The binder covered a patch on a helix-turn-helix transcriptional regulator from Chitinophagaceae, where parts of two helices lay beside short strands and loops. This surface mixed exposed nonpolar side chains with acidic residues and accessible backbone groups.

Target sequence: MYHAPLFICMKKRKPTKEDVRYLQDTLYVIGGKWRFLIMLSLAQGNNRFSDLKRSIAGITARTLSRELKALELNGIVIREMNNHDNTPDYNITIYCNSFDPVIQSMIDWGKQHRQNLKEAAKRTAAAKALSQPALTRTKKPR

Starting minibinder, 84 residues: SRRERRRALRFYYREFERAVKAGDAYPASFYLAQARRYARPGSPAYRLARDLLVNHKDAESFLEAVRRNYRALRRAFLEEIRRQ

Modelled complex:
Amino acid sequence: MYHAPLFICMKKRKPTKEDVRYLQDTLYVIGGKWRFLIMLSLAQGNNRFSDLKRSIAGITARTLSRELKALELNGIVIREMNNHDNTPDYNITIYCNSFDPVIQSMIDWGKQHRQNLKEAAKRTAAAKALSQPALTRTKKPR
Amino acid sequence: SRRERRRALRFYYREFERAVKAGDAYPASFYLAQARRYARPGSPAYRLARDLLVNHKDAESFLEAVRRNYRALRRAFLEEIRRQ
Repeated sequence: MYHAPLFICMKKRKPTKEDVRYLQDTLYVIGGKWRFLIMLSLAQGNNRFSDLKRSIAGITARTLSRELKALELNGIVIREMNNHDNTPDYNITIYCNSFDPVIQSMIDWGKQHRQNLKEAAKRTAAAKALSQPALTRTKKPR
Repeated sequence: SRRERRRALRFYYREFERAVKAGDAYPASFYLAQARRYARPGSPAYRLARDLLVNHKDAESFLEAVRRNYRALRRAFLEEIRRQ
């Protein structure tokens, strides 16, 4: 049973209890900052554990192992031991692609947010330059 | 237990078949991945499921590959259920 998508913020539509429950289901599966980063790294071809760890700044081996297990249990990643050196390889599944609209929206939001921070920094620097009139009044001491 | 694993394997494989009949690629991928977790590593079911679950550019190509290999996949999973 499908309901039409609900816009939570822009049209002042209030989230329902059902909307909150579905969001909680989503966060249970993909909560935290690591799972989407792992999915993206796998999509780039980083299929070995060491390659994944190297590609994701700040992740520990313990955290990566736990997150990969969670992704496997939710059908997003499969694990196999058929490589040449007795270490597991990981691959995303087609089910992982169902997150594409979500991931793209998160990327787009992050890009805009980063730009907003850059513009704020430029305005702060400009404001400081204008608030120092002693430097702009005199070019040479006498 | 082994009995619980066989029950899970049968359940997920049946749900996978239902999703394929409905043309629902994402549920089909989800349920095939789940069924694979309960197959013995290295079994024909385990290997064939892996080959079907990865390396597709989109949902349509996944379903096409599944349908093209459906009889082999079904035979492999029914045998795996029987051996459990």

All structures and effects of mutations described here came from computational prediction, with nothing measured. Each variant was built on the best design so far, the current lead, and compared with it.

## Variant 1: F62I

Phe62, in the binder's fourth helix, rested against target Ile94. The F62I variant was predicted to perform far worse than the current lead and was dropped. No reliable binding pose emerged. Isoleucine is also hydrophobic, so its smaller, branched shape may have been a poor substitute for the flat ring.

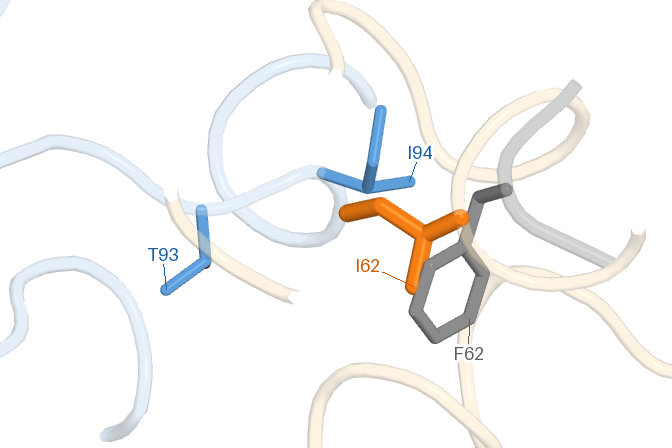
F62I, laid onto the earlier design's pose near target Thr93 and Ile94, with the old side chain gray, the new one orange and target residues blue. Here and below, any dashes link polar atoms that lie close in one sampled model; the text goes by what most predictions agree on, which may be fewer bonds.

## Variant 2: R36Y

Arg36, in the binder's second helix, hydrogen-bonded to the backbone of target Arg79. The R36Y variant was a stronger predicted binder and became the current lead. Tyrosine kept that bond and also packed against target Ile78. It probably suited this strand by offering both a polar group and a nonpolar ring.

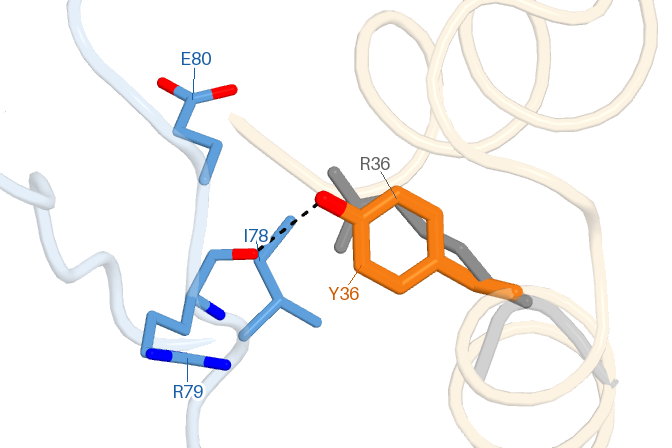
R36Y with target Ile78, Arg79 and Glu80.

## Variant 3: F30Q+L53I+F62S

Binder Phe30 lay against target Asn74 and Tyr95, Leu53 against Ile78, and Phe62 against Ile94. With these mutations included, the binder was expected to fall far short of the current lead, and they were discarded. The complex could not be modelled with confidence. Trading two aromatic rings for polar groups plausibly removed hydrophobic packing, but no single mutation could be blamed.

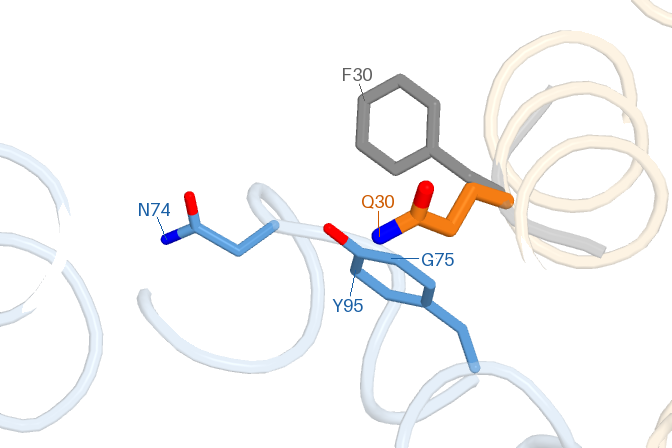
F30Q, laid onto the earlier design's pose near target Asn74, Gly75 and Tyr95.

## Variant 4: R37K+A59V+F62N

Binder Arg37 packed against target Glu72, while Ala59 grazed Ile94 and Phe62 rested on it. The combination reduced predicted affinity and was not kept. All three replacements retained those contacts, and binder Leu53 gained a backbone hydrogen bond with target Ile94, so the contacts did not explain the decline. The pose could evidently survive without a ring at position 62.

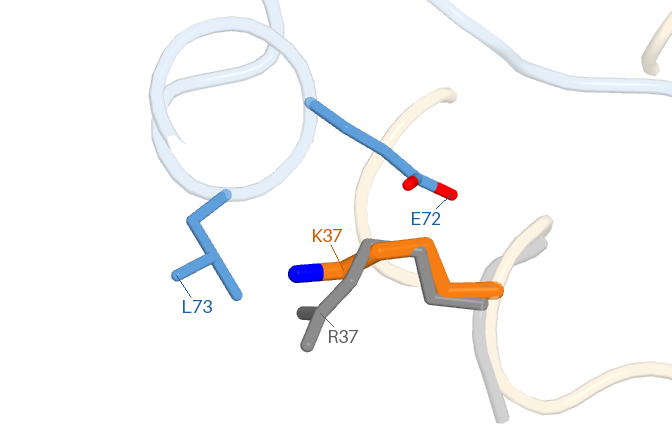
R37K with target Glu72 and Leu73.

## Variant 5: Y26Q

Tyr26, in the binder's second helix, spanned target Ile94, Tyr95, Asn97 and Ser98. The Y26Q variant performed on par with the current lead in the prediction and was not adopted. Glutamine reached only Tyr95 and Ser98, and binder Ser29 lost its hydrogen bond to the target's Tyr95 backbone. New backbone bonds, from binder Leu53 to target Ile94 and binder Lys57 to target Asn97, may have compensated.

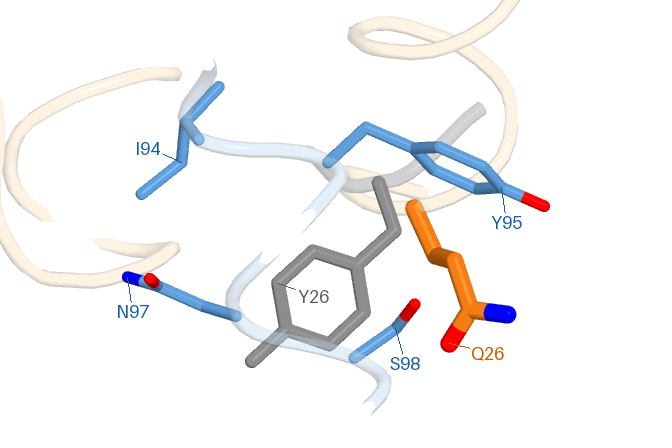
Y26Q with target Ile94, Tyr95, Asn97 and Ser98.

## Variant 6: R37K

This time Arg37, which met target Glu72 from the binder's second helix, was mutated alone. Set against the current lead, R37K was a weaker predicted binder and was rejected. Lysine only brushed target Glu72 and Leu73. Since the charge was unchanged, arginine's reach or broad guanidinium group probably mattered, and this mutation might also have contributed to the decline in variant 4.

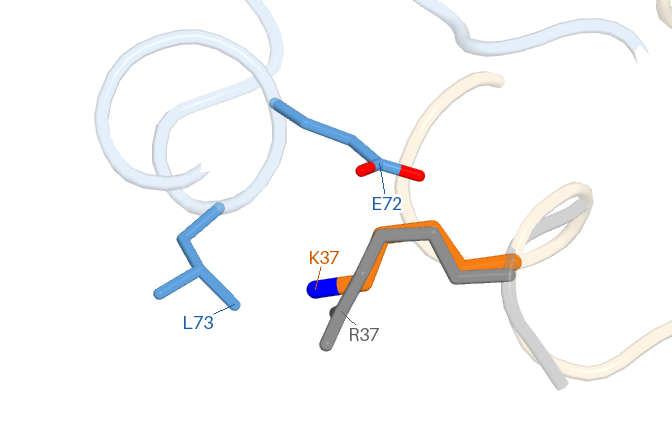
R37K with target Glu72 and Leu73.

## Variant 7: A33Q

Ala33, in the binder's second helix, sat against Gly75 in a target loop. A binder carrying A33Q was expected to underperform the current lead, so alanine stayed. Glutamine added hydrogen bonds to the backbone of target Glu72 and Val77. However, binder Arg50 lost its salt bridge with target Glu80, and binder Val54 left target Ile78. The longer side chain may have nudged the partners out of alignment.

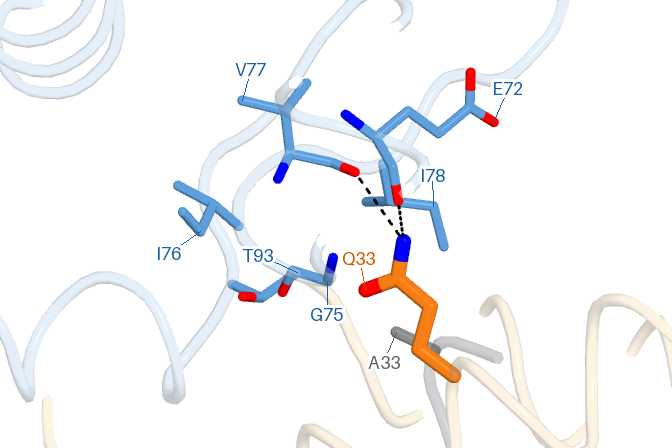
A33Q with target Glu72, Gly75, Val77 and Ile78.

## Variant 8: Y26V+H56S

Binder Tyr26 covered target Ile94, Tyr95, Asn97 and Ser98, and His56, in a binder loop, leaned on Ile94. The pair was computed to be affinity-neutral and was left out. Valine still met Tyr95 and Ser98, and serine still met Ile94. As with Y26Q, the backbone bond from binder Leu53 appeared while the bond from Ser29 vanished. Position 26 seemed not to need a ring.

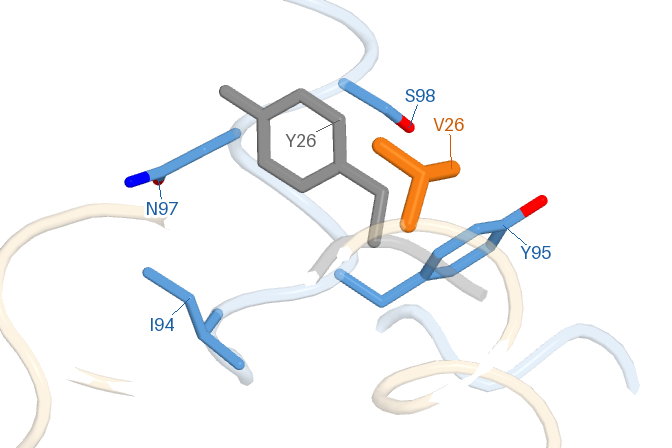
Y26V with target Ile94, Tyr95, Asn97 and Ser98.

## Variant 9: S29L+A33Q

Binder Ser29 touched target Ile94 and Tyr95 and hydrogen-bonded to the latter's backbone, while Ala33 faced target Gly75. This variant performed worse than the current lead in the model and was abandoned. Leucine kept the packing but had no hydroxyl for the bond, and glutamine again bonded to the target backbone. The binder gained contacts with target Met81, but its Tyr26 and Phe62 both left Ile94, suggesting a shifted fit. A33Q had already fared worse alone, so the effect of S29L remained unclear.

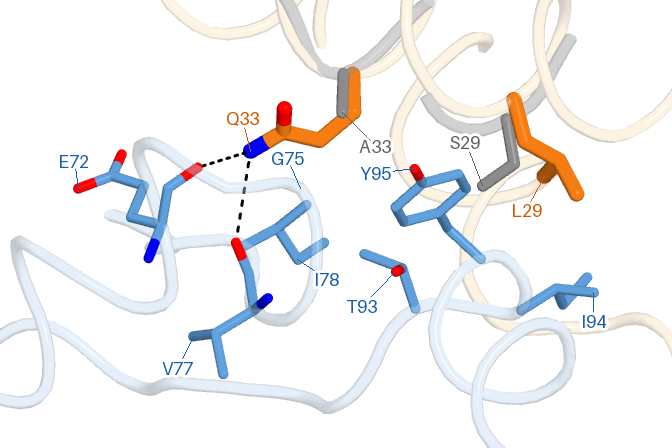
S29L and A33Q with target Glu72, Gly75, Val77, Ile78, Ile94 and Tyr95.

## Variant 10: Y26F+D58T

Binder Tyr26 lay across target Ile94, Tyr95, Asn97 and Ser98, and the binder's loop residue Asp58 grazed Ile94. The variant was a stronger predicted binder than the current lead and replaced it. Phenylalanine kept all those partners except Ile94, and threonine lightly touched Ile94 and Asn97. Binder Leu53 and Lys57 formed backbone bonds with target Ile94 and Asn97, while Ser29 lost its bond. Removing a charge beside nonpolar Ile94 may have helped, although neither mutation was isolated and the same bonds had brought no gain with Y26Q.

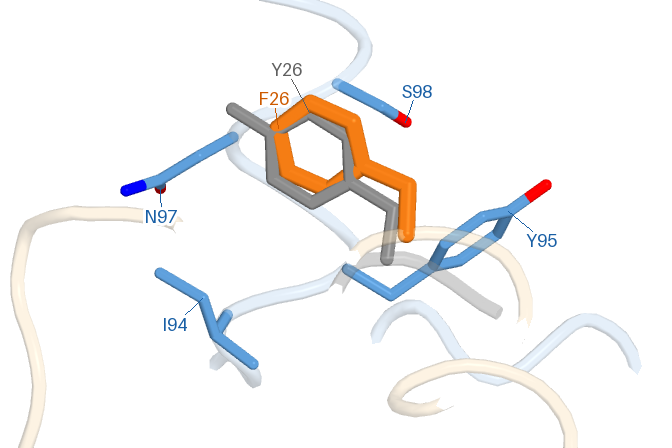
Y26F with target Ile94, Tyr95, Asn97 and Ser98.

## Variant 11: R50E

Arg50, in the binder's third helix, packed on target Ile78 and Glu80 and formed a salt bridge with Glu80. With R50E, the binder was expected to trail the current lead by a wide margin, and the mutation was dropped. Glutamate lost the Ile78 contact and placed a negative charge beside Glu80. Turning attraction into repulsion was the likely cause.

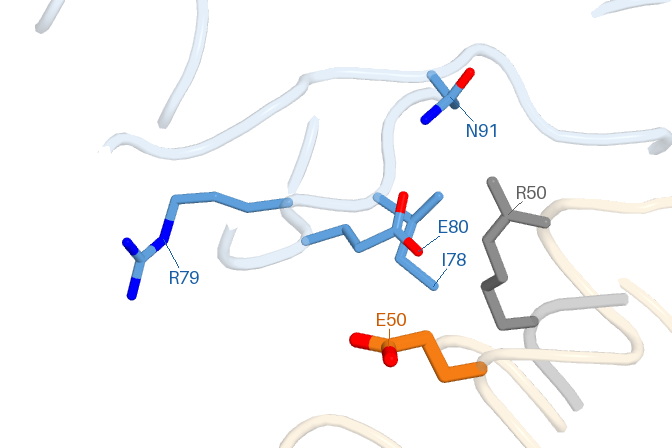
R50E with target Ile78, Arg79, Glu80 and Asn91.

## Variant 12: F26Y+Y31F+E60R

Binder Phe26 rested on target Tyr95, Asn97 and Ser98, whereas Tyr31 and Glu60 had no consistent contact with the target. Together the mutations enhanced predicted affinity, giving a new current lead. The restored tyrosine had the same partners, Phe31 and Arg60 made no lasting contact, and binder Arg37 slipped off target Glu72. These contacts did not account for the gain, which might have come from the binder's internal packing or overall charge.

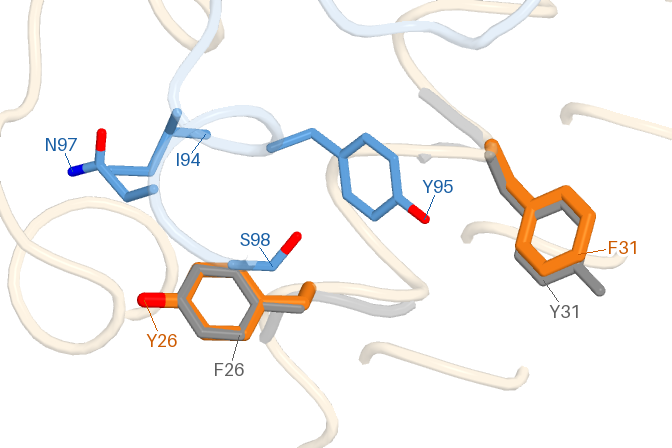
F26Y and Y31F with target Ile94, Tyr95, Asn97 and Ser98.

## Variant 13: R50M+K57Q

Binder Arg50 paired with target Glu80 and lay on Ile78, while Lys57 hydrogen-bonded through its backbone to target Asn97. The variant was predicted to perform far worse than the current lead and was discarded. Glutamine kept the backbone bond, and methionine kept the packing but could not form the salt bridge. That loss was the likelier cause, though K57Q also removed a positive charge and could have contributed.

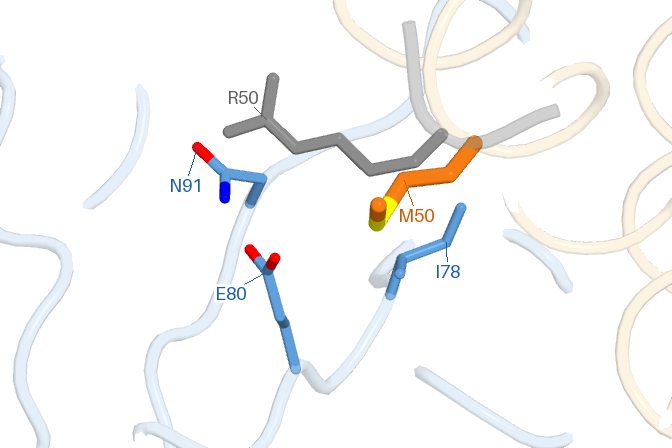
R50M with target Ile78, Glu80 and Asn91.

## Variant 14: Y70A

Tyr70, in the binder's fourth helix, made no sustained contact with the target. Y70A was modelled as an equivalent binder and was not carried forward. Alanine also stayed clear of the target, consistent with a position outside the interface.

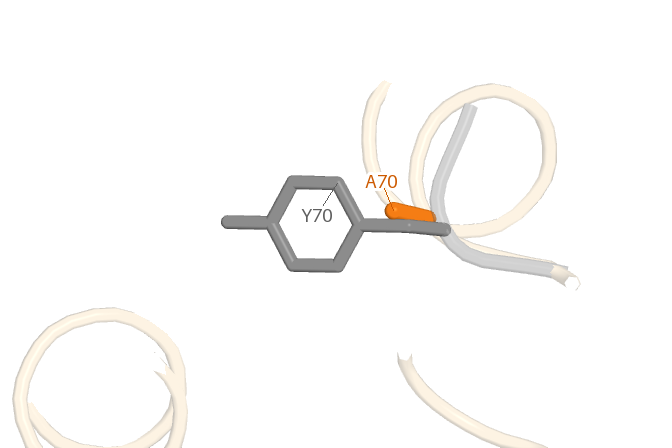
Y70A, with no target residue near enough to be drawn.

## Variant 15: R50Y

Binder Arg50 still bridged to target Glu80 and packed against Ile78. With R50Y in place, the binder was expected to underperform the current lead, so arginine stayed. Tyrosine preserved the packing and hydrogen-bonded to target Glu80 and Asn91. Its predicted penalty was smaller than those of the glutamate and methionine variants, suggesting that neutral hydrogen bonds partly replaced the charge pair.

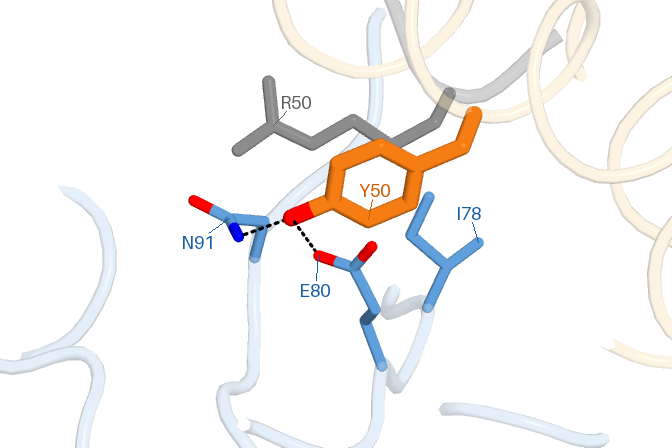
R50Y with target Ile78, Glu80 and Asn91.

## Variant 16: V20L+H56P

Val20, in the binder's first helix, had no regular target partner, and binder His56 by now only skimmed target Ile94. The mutations were predicted to be affinity-neutral and were not retained. Leucine and proline behaved like the residues they replaced, as seemed reasonable for peripheral positions. New contacts from binder Tyr46 to target Glu80 and Met81, and from binder Arg37 to target Glu72, brought no clear benefit.

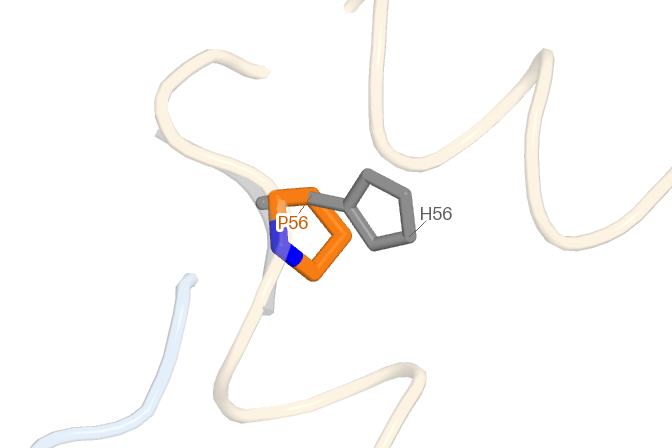
H56P, with no target residue close enough to be shown.

## What the predictions favored

The best design was variant 12, which differed from the start by Y31F+R36Y+D58T+E60R. It had a confidently modelled interface and was predicted to bind far better than the starting design.

Final sequence: SRRERRRALRFYYREFERAVKAGDAYPASFFLAQAYRYARPGSPAYRLARDLLVNHKTARSFLEAVRRNYRALRRAFLEEIRRQ

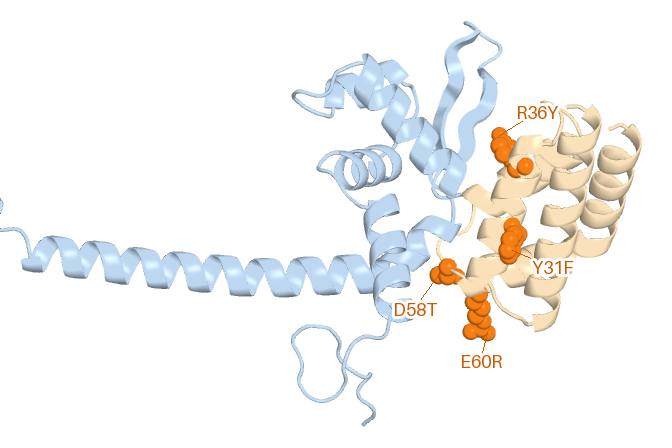
The final complex, with the target pale blue, the binder pale orange and the side chains that differ from the start as orange spheres.

Along the target's strands, the predictions favored a positive side chain at binder position 50, where arginine paired with Glu80. They also favored tyrosine at 36, which covered target Ile78 while bonding to the Arg79 backbone and was the only improvement traced to a single mutation. Binder Val54 added packing on Ile78.

At the target's helices, the favored design placed Phe62 on Ile94 and Phe30 on Asn74 and Tyr95, though Phe30 was never changed alone. Binder Gln34, Leu53 and Lys57 supplied hydrogen bonds involving backbone. Small alanine was preferred to glutamine at 33, opposite target Gly75, and arginine to lysine at 37, even though Arg37 ended up near the like charge of target Lys69. Binder positions 26 and 56 tolerated varied side chains.

The predictions argued most strongly against an acidic residue facing target Glu80 and against replacing binder Phe62 with isoleucine. They also cautioned against adding hydrogen bonds at the expense of the salt bridge or the surrounding fit.